# Designing a nanobody against an Arthrobacter DUF3263 domain-containing protein

Target sequence: MISERDQQRRTCAAFRQTSLSLYELWLRYVGLGGNAGEEEVDAYLYSSLLLPAFERDMLAHAVNEFIAEQPAPPRAPYSGEGRGGS

Starting nanobody, numbered sequentially along the chain: QVQLVESGGGLVQPGGSLRLSCAASGFLPGIITFAWFRQAPGKEREGVSWLRTDNGRTTYVDSVKDRFTISRHNANNTVYLQMNMLKPEDTAIYYCAAIQLLPVGGRFKPIKYWGQGTQVTVSS

Modelled complex:
């Protein structure tokens, strides 16, 4: 089980690596049933406020689902790609 | 006036299955996200699964992924939660919920609706 502050730091780190604005994250979070306001979410992400576990988990879910929606990066091809058993 | 009415809860043995139903009506036009939440005794309510009505996209918390399936009957706004491989840890009151995002002044305001809950008990 992780601490509240560890969850906060790791959620913020994950969010900052996405292209989401704060408003876009908040909108996804409330769309999942989150109860905190945009200002409270902002304060939580930047260590000014702790939130109840429900809200922290819902924010984490919103970030993780956005990450899962992103296309995989292109892979480097091996020399045999495109040759197939045509 | 929005109404959400759950049914299908009950007592089941570990490894068993249940299907919950949620009869949903009375929504304003727009995108609805249907969801299932649960609350075990002495614990906070937690999300379980979600379904967006505009594109059919579903998501699940990790603890139920591959065991639970949320679905919707297109003809009548009935939402289901098929629960397979049930564990004692799944024991909770299960709530149907609906979330709409209403446009207000160029932004969105969330509106949330809750059902009354249905008890699911998985006896060990």
């Amino acid at each position: 089980m992780i601490s509240e502050r560890d969850q906060q730091r790791r959620t913020c780190a994950a969010f900052r690596q996405t292209s989401l604005s704060l408003y876009e994250l908040w909108l996804r979070y409330v769309g999942l049933g989150g109860n905190a306001g945009e200002e409270e979410v902002d304060a939580y992400l930047y260590s000014s406020l702790l939130l109840p576990a429900f809200e922290r988990d819902m924010l984490a879910h919103a970030v993780n689902e956005f990450i899962a929606e992103q296309p995989a990066p292109p892979r480097a091809p091996y020399s045999g790609e495109g040759r197939g058993g045509s | 006036q929005v109404q959400l009415v759950e049914s299908g809860g009950g007592l089941v043995q570990p490894g068993g299955s249940l299907r919950l139903s949620c009869a949903a009506s009375g929504f304003l036009p727009g995108i609805i996200t249907f969801a299932w939440f649960r609350q075990a005794p002495g614990k906070e309510r937690e999300g379980v699964s979600w379904l967006r009505t505009d594109n059919g996209r579903t998501t699940y918390v990790d603890s139920v992924k591959d065991r639970f399936t949320i679905s919707r009957h297109n003809a009548n706004n009935t939402v289901y939660l098929q629960m397979n491989m049930l564990k004692p840890e799944d024991t909770a009151i299960y709530y149907c919920a609906a979330i709409q995002l209403l446009p207000v002044g160029g932004r969105f305001k969330p509106i949330k609706y809750w059902g009354q809950g249905t008890q699911v008990t998985v006896s060990s």

All structures and effects on binding described here were predicted by computation, not measured.

## 1. R107P and P110L

The first candidate made two CDR3 changes, R107P and P110L, and was predicted to bind much more weakly than the starting baseline. Binder R107 had packed against target Y23 and formed a salt bridge with E38, while binder P110 had rested on target V30. The candidate could not be placed reliably on the target, so neither change could be singled out.

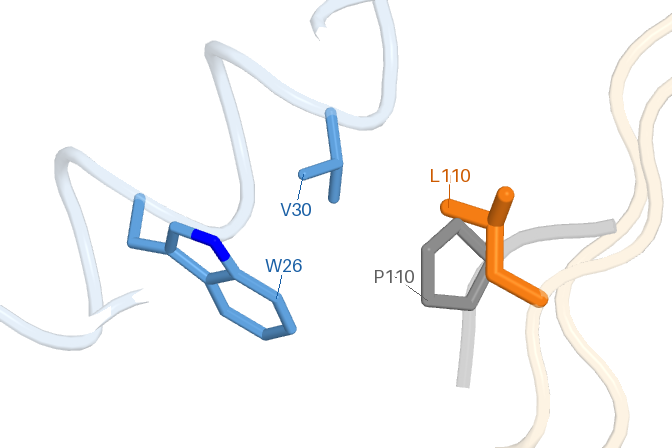
P110L near target W26 and V30, with the old side chain gray, the new one orange and target residues blue. These views use one predicted model apiece and draw its polar contacts as dashes; the discussion ignores those that don't recur across predictions.

## 2. R107P, F108I and I111L

In a word, the prediction for R107P, F108I and I111L in CDR3 was better, and by a wide margin. This candidate became the baseline.

Binder P107 lost the arginine's contacts. I108 kept the packing on target L27 but lacked the backbone hydrogen bond from F108 to target Y23. Position 111 made no lasting contact before or after, while binder L101 gained packing on target G31. The loop may have settled more favorably against the helix, though the contacts did not explain so large a gain. Since R107P was tolerated here, P110L became the likelier cause of the first candidate's decline.

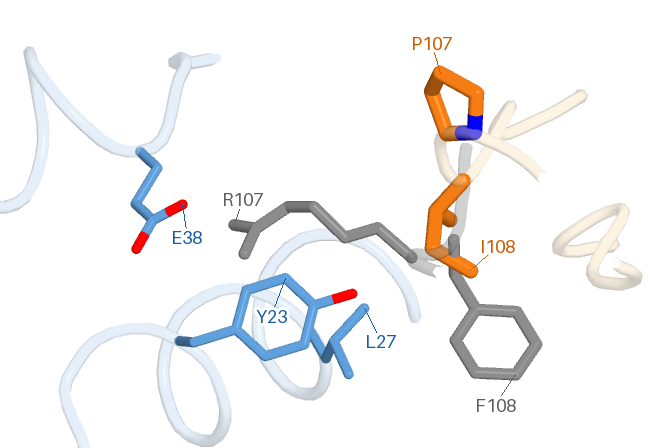
F108I and R107P with target Y23, L27 and E38.

## 3. T53L and K112Y

After T53L in CDR2 and K112Y in CDR3, the binder likely bound far more loosely. Its T53 had made no steady contact, but K112 had packed on target G33 and hydrogen-bonded to N35 and the G34 backbone. No dependable pose emerged, perhaps because a rigid ring could not reach into this loop as a flexible lysine had.

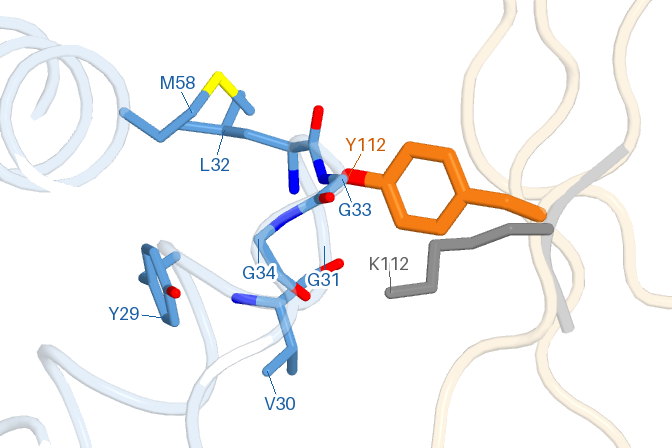
K112Y beside target V30, G31, G33 and G34.

## 4. L101I and P110F

The CDR3 changes L101I and P110F sharply weakened predicted affinity. Binder L101 had covered target V30 and G31, with P110 also on V30. The candidate's placement was uncertain. Both replacements were hydrophobic, which suggested that shape mattered too: isoleucine branches closer to the backbone, and phenylalanine adds bulk while removing proline's constraint on the loop.

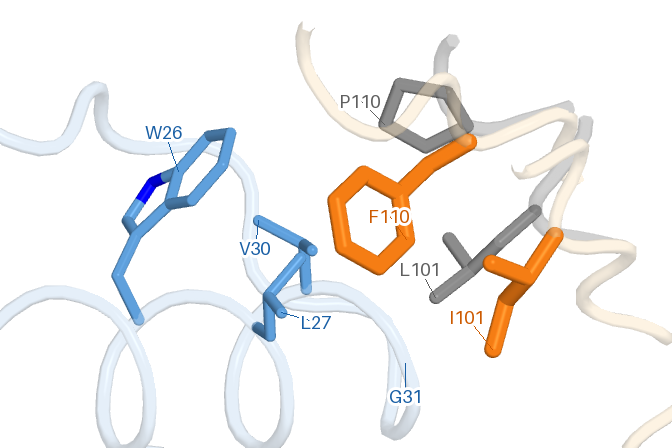
L101I and P110F along target W26, L27, V30 and G31.

## 5. I99Y and K112A

The computed verdict on I99Y with K112A, both in CDR3, was much worse. Binder I99 had packed on target G31 and G33, where the absence of side chains allows a close approach. Tyrosine may have crowded that surface, and alanine could not supply the lysine's side-chain hydrogen bonds. The model found no convincing arrangement.

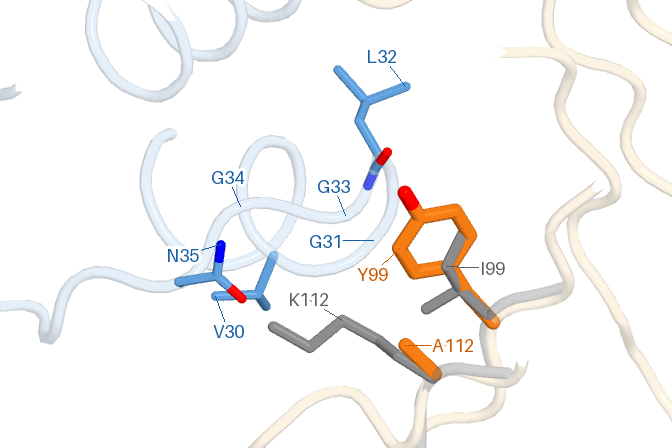
I99Y and K112A near target G31, G33, G34 and N35.

## 6. I99E and I108A

With I99E and I108A, the binder was expected to hold far less tightly. Its two CDR3 isoleucines had packed on target G31 and G33, and on L27, respectively. Burying a charge against the glycines was probably costly, and alanine offered L27 little surface, but the pose was too uncertain to separate these effects.

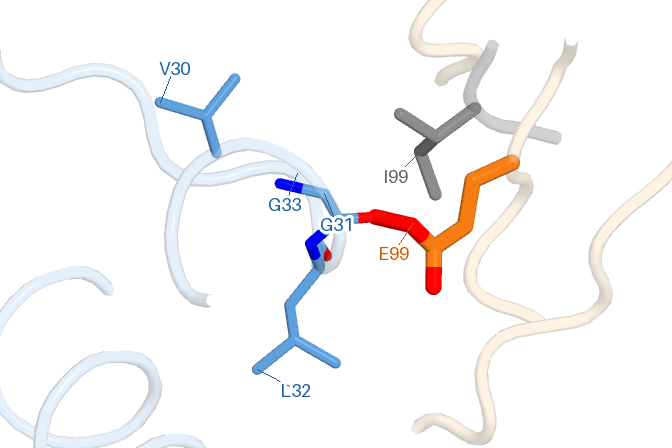
I99E facing target V30, G31, L32 and G33.

## 7. T33G, L101S and K112R

Combining T33G in CDR1 with L101S and K112R in CDR3 greatly reduced predicted affinity and left no reliable pose. Binder T33 had only grazed target G31. Serine removed most of the nonpolar surface that L101 had laid on target V30 and G31. Arginine preserved the charge at 112, but its broad tip may have suited target G34 and N35 less well.

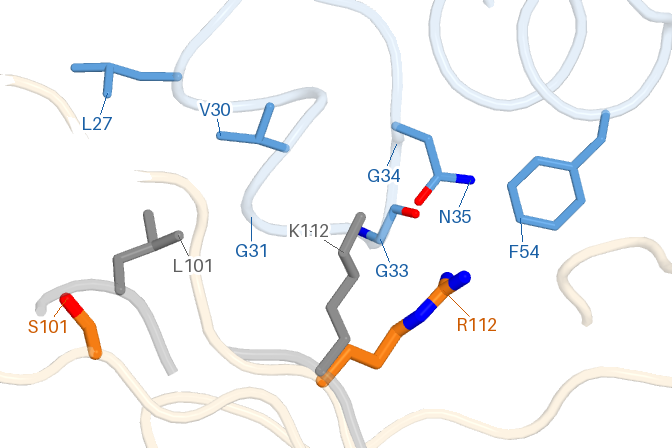
K112R and L101S with target V30, G31, G34 and N35.

## 8. W50H and L101I

W50H in CDR2, paired with L101I, was best summed up as far worse in the prediction. Binder W50 had hydrogen-bonded to the backbone of target L32 and packed on L32, M58 and H61. Histidine can also donate a hydrogen bond, but its smaller ring probably could not span these residues. L101I additionally reshaped the side chain facing target V30 and G31, and the complex was poorly defined.

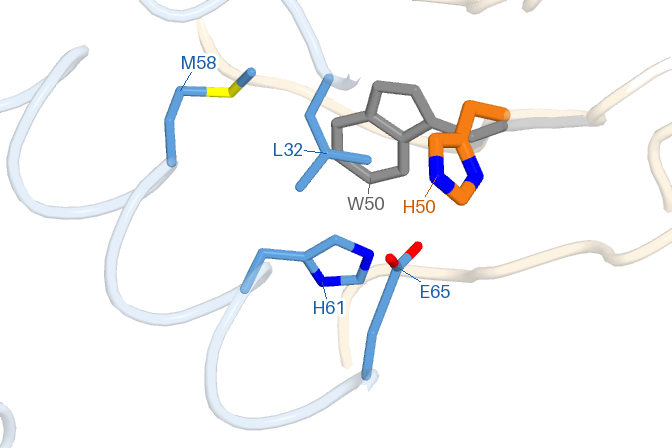
W50H among target L32, M58, H61 and E65.

## 9. L101T and I108M

Following L101T and I108M, modelled binding was much looser. The original CDR3 side chains had covered target L27, V30 and G31 along one helix. Threonine was shorter and more polar than leucine, and methionine more flexible than isoleucine. Either could have loosened the fit, and no new contacts could be assigned with confidence.

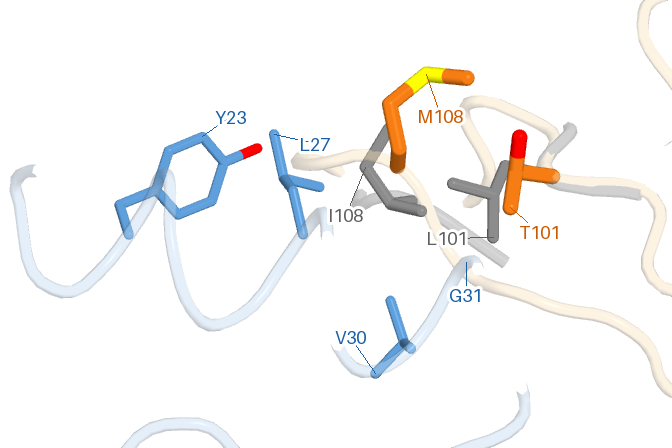
L101T and I108M with target Y23, L27, V30 and G31.

## 10. W50Y and L101I

W50Y with L101I cut predicted affinity heavily, again without a settled pose. Tyrosine kept an aromatic ring for target L32, M58 and H61, but placed its hydrogen-bond donor differently from tryptophan. Because L101I also accompanied W50H and P110F, that shared change opposite target V30 and G31 could have contributed to all three declines.

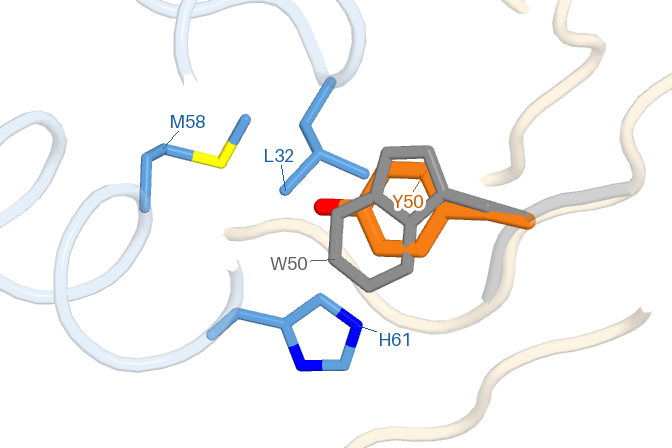
W50Y beside target L32, M58 and H61.

## 11. I99H, I108W and K112S

For I99H, I108W and K112S together, the model's answer was considerably worse. Rings replaced the binder isoleucines that had packed on target G31, G33 and L27, while serine was probably too short to reach target G34 and N35 as lysine had. With three CDR3 contact sites altered, the binder had no clear position.

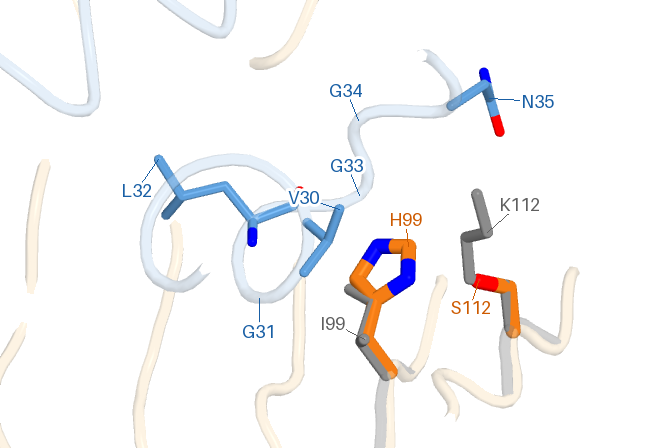
I99H and K112S near target G31, G33, G34 and N35.

## 12. T59L, I99D and L101Y

After T59L in CDR2 and I99D and L101Y in CDR3, the binder likely bound much less tightly. Its T59 had hydrogen-bonded to target H61 and E65, which a leucine side chain cannot do. The other changes brought a charge and a bulky ring to the nonpolar contacts with target V30, G31 and G33. Any of these might have explained the lack of a credible pose.

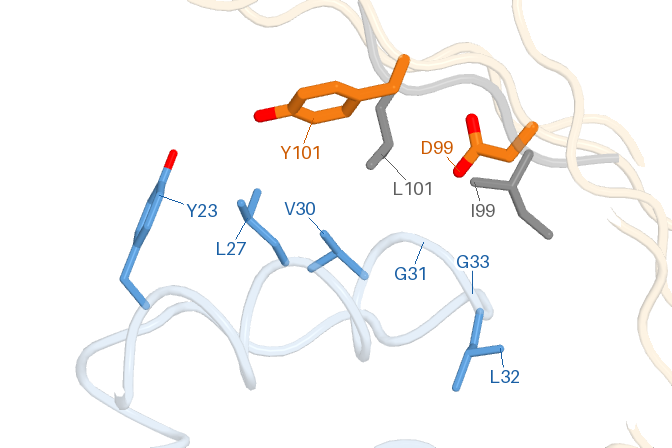
I99D and L101Y with target L27, V30, G31 and G33.

## 13. T59R, I99V and L101N

T59R, I99V and L101N lowered predicted affinity steeply and left the docking unresolved. Arginine could in principle pair with target E65, but may have been too long for the place threonine had occupied beside H61. Valine and asparagine also offered less nonpolar surface to target V30, G31 and G33.

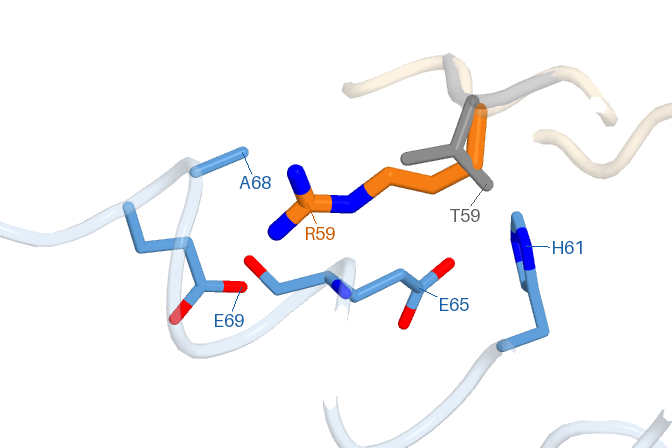
T59R near target H61, E65, A68 and E69.

## 14. T59S and P107R

Put in one word, T59S in CDR2 with P107R in CDR3 was predicted to be better, and this candidate became the baseline.

Binder S59 retained the hydrogen bonds to target H61 and E65 and the packing on E65, suggesting that the hydroxyl mattered more than threonine's methyl group. The restored R107, like the proline, made no steady contact, so its original salt bridge did not return. These unchanged contacts did not reveal which change produced the gain.

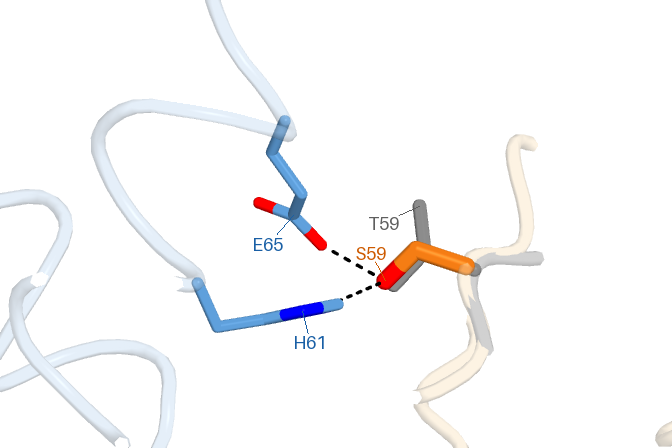
T59S with target H61 and E65.

## 15. S59H and K112S

Once S59H and K112S were introduced, the binder was expected to bind far more loosely. Histidine replaced the small hydroxyl side chain at target H61 and E65, and serine shortened the side chain that had reached target G33, G34 and N35. No trustworthy pose remained, suggesting that polarity alone was insufficient for at least one site.

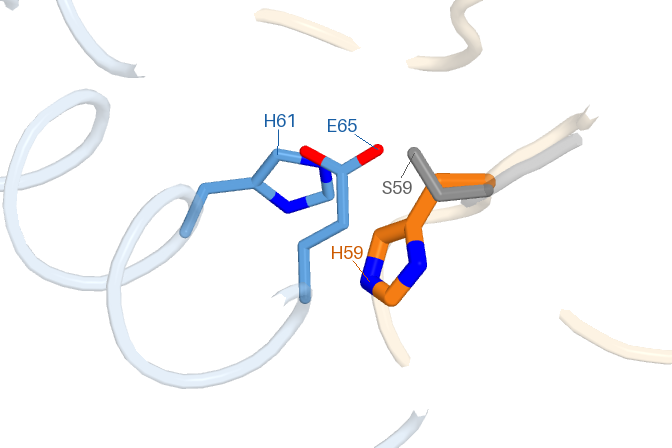
S59H beside target H61 and E65.

## 16. W50V, R52Y and R57N

The CDR2 changes W50V, R52Y and R57N greatly weakened computed affinity. Valine lacked both the ring and the donor that W50 had presented to target L32. Binder R52 had no persistent contact, but R57 had packed on target E69 and formed a salt bridge that neutral asparagine could not reproduce. The candidate could not be positioned reliably.

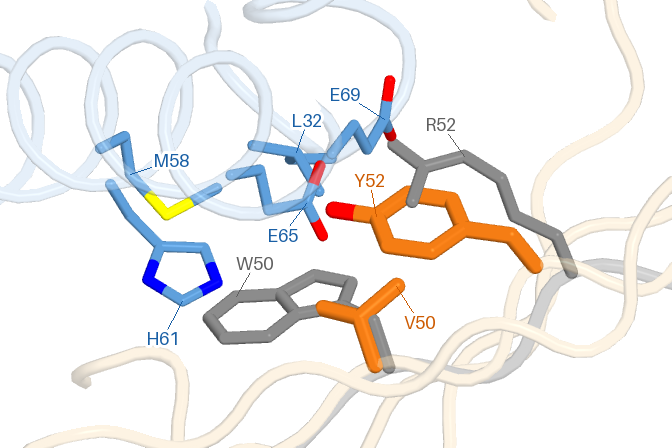
W50V and R52Y with target L32, M58, H61, E65 and E69.

## 17. I108L and P110L

The predicted result of I108L with P110L in CDR3 was, in short, much worse. Binder I108 and P110 had packed on target L27 and V30, and the candidate's own pose was indeterminate. Every replacement of P110 had accompanied a large decline, consistent with proline shaping the loop, although I108L may also have contributed.

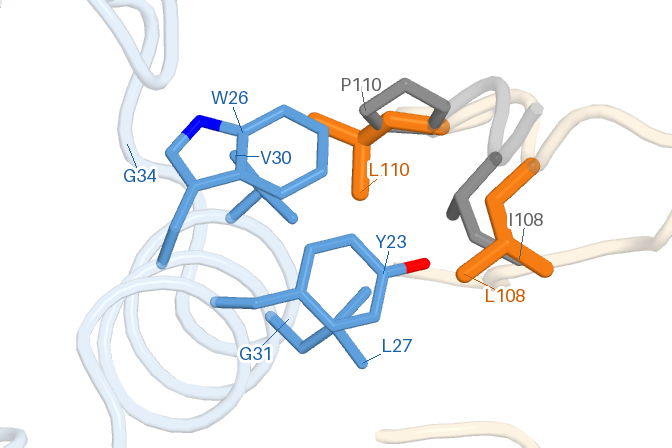
I108L and P110L along target W26, L27, V30 and G31.

## The best design and what the predictions favor

Candidate 14 was the best overall, carrying T59S, F108I and I111L, with position 107 back at arginine. It was predicted to bind far better than the start, with moderate confidence in its interface.

Final sequence: QVQLVESGGGLVQPGGSLRLSCAASGFLPGIITFAWFRQAPGKEREGVSWLRTDNGRTSYVDSVKDRFTISRHNANNTVYLQMNMLKPEDTAIYYCAAIQLLPVGGRIKPLKYWGQGTQVTVSS

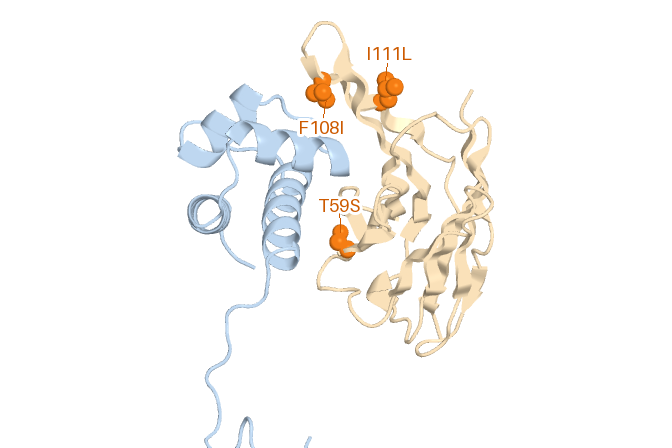
The final complex, with the target pale blue, the binder pale orange and side chains that differ from the start as orange spheres.

The predictions favored a closely fitted nonpolar CDR3 surface: binder I108 on target L27, P110 on V30, L101 on V30 and G31, and I99 on G31, L32 and G33. Beside these, binder K112 supplied a long hydrogen-bond donor for target G34 and N35.

In CDR2, they favored tryptophan at 50 against target L32, M58 and H61, a small hydroxyl side chain at 59 for H61 and E65, and a positive charge at 57 for E69. In the framework, which was never varied, binder F37 packed on target F54 and M58, and binder E44 hydrogen-bonded to the F54 backbone. Position 107 accepted either arginine or proline.

Every candidate combined changes, so preferences at individual positions remained inferences. Taken together, the predictions argued against charges or rings facing the target's glycines, larger side chains at binder position 59, and replacing binder W50, P110 or K112. Even conservative swaps at 99 and 101 appeared only in candidates with much weaker predicted binding.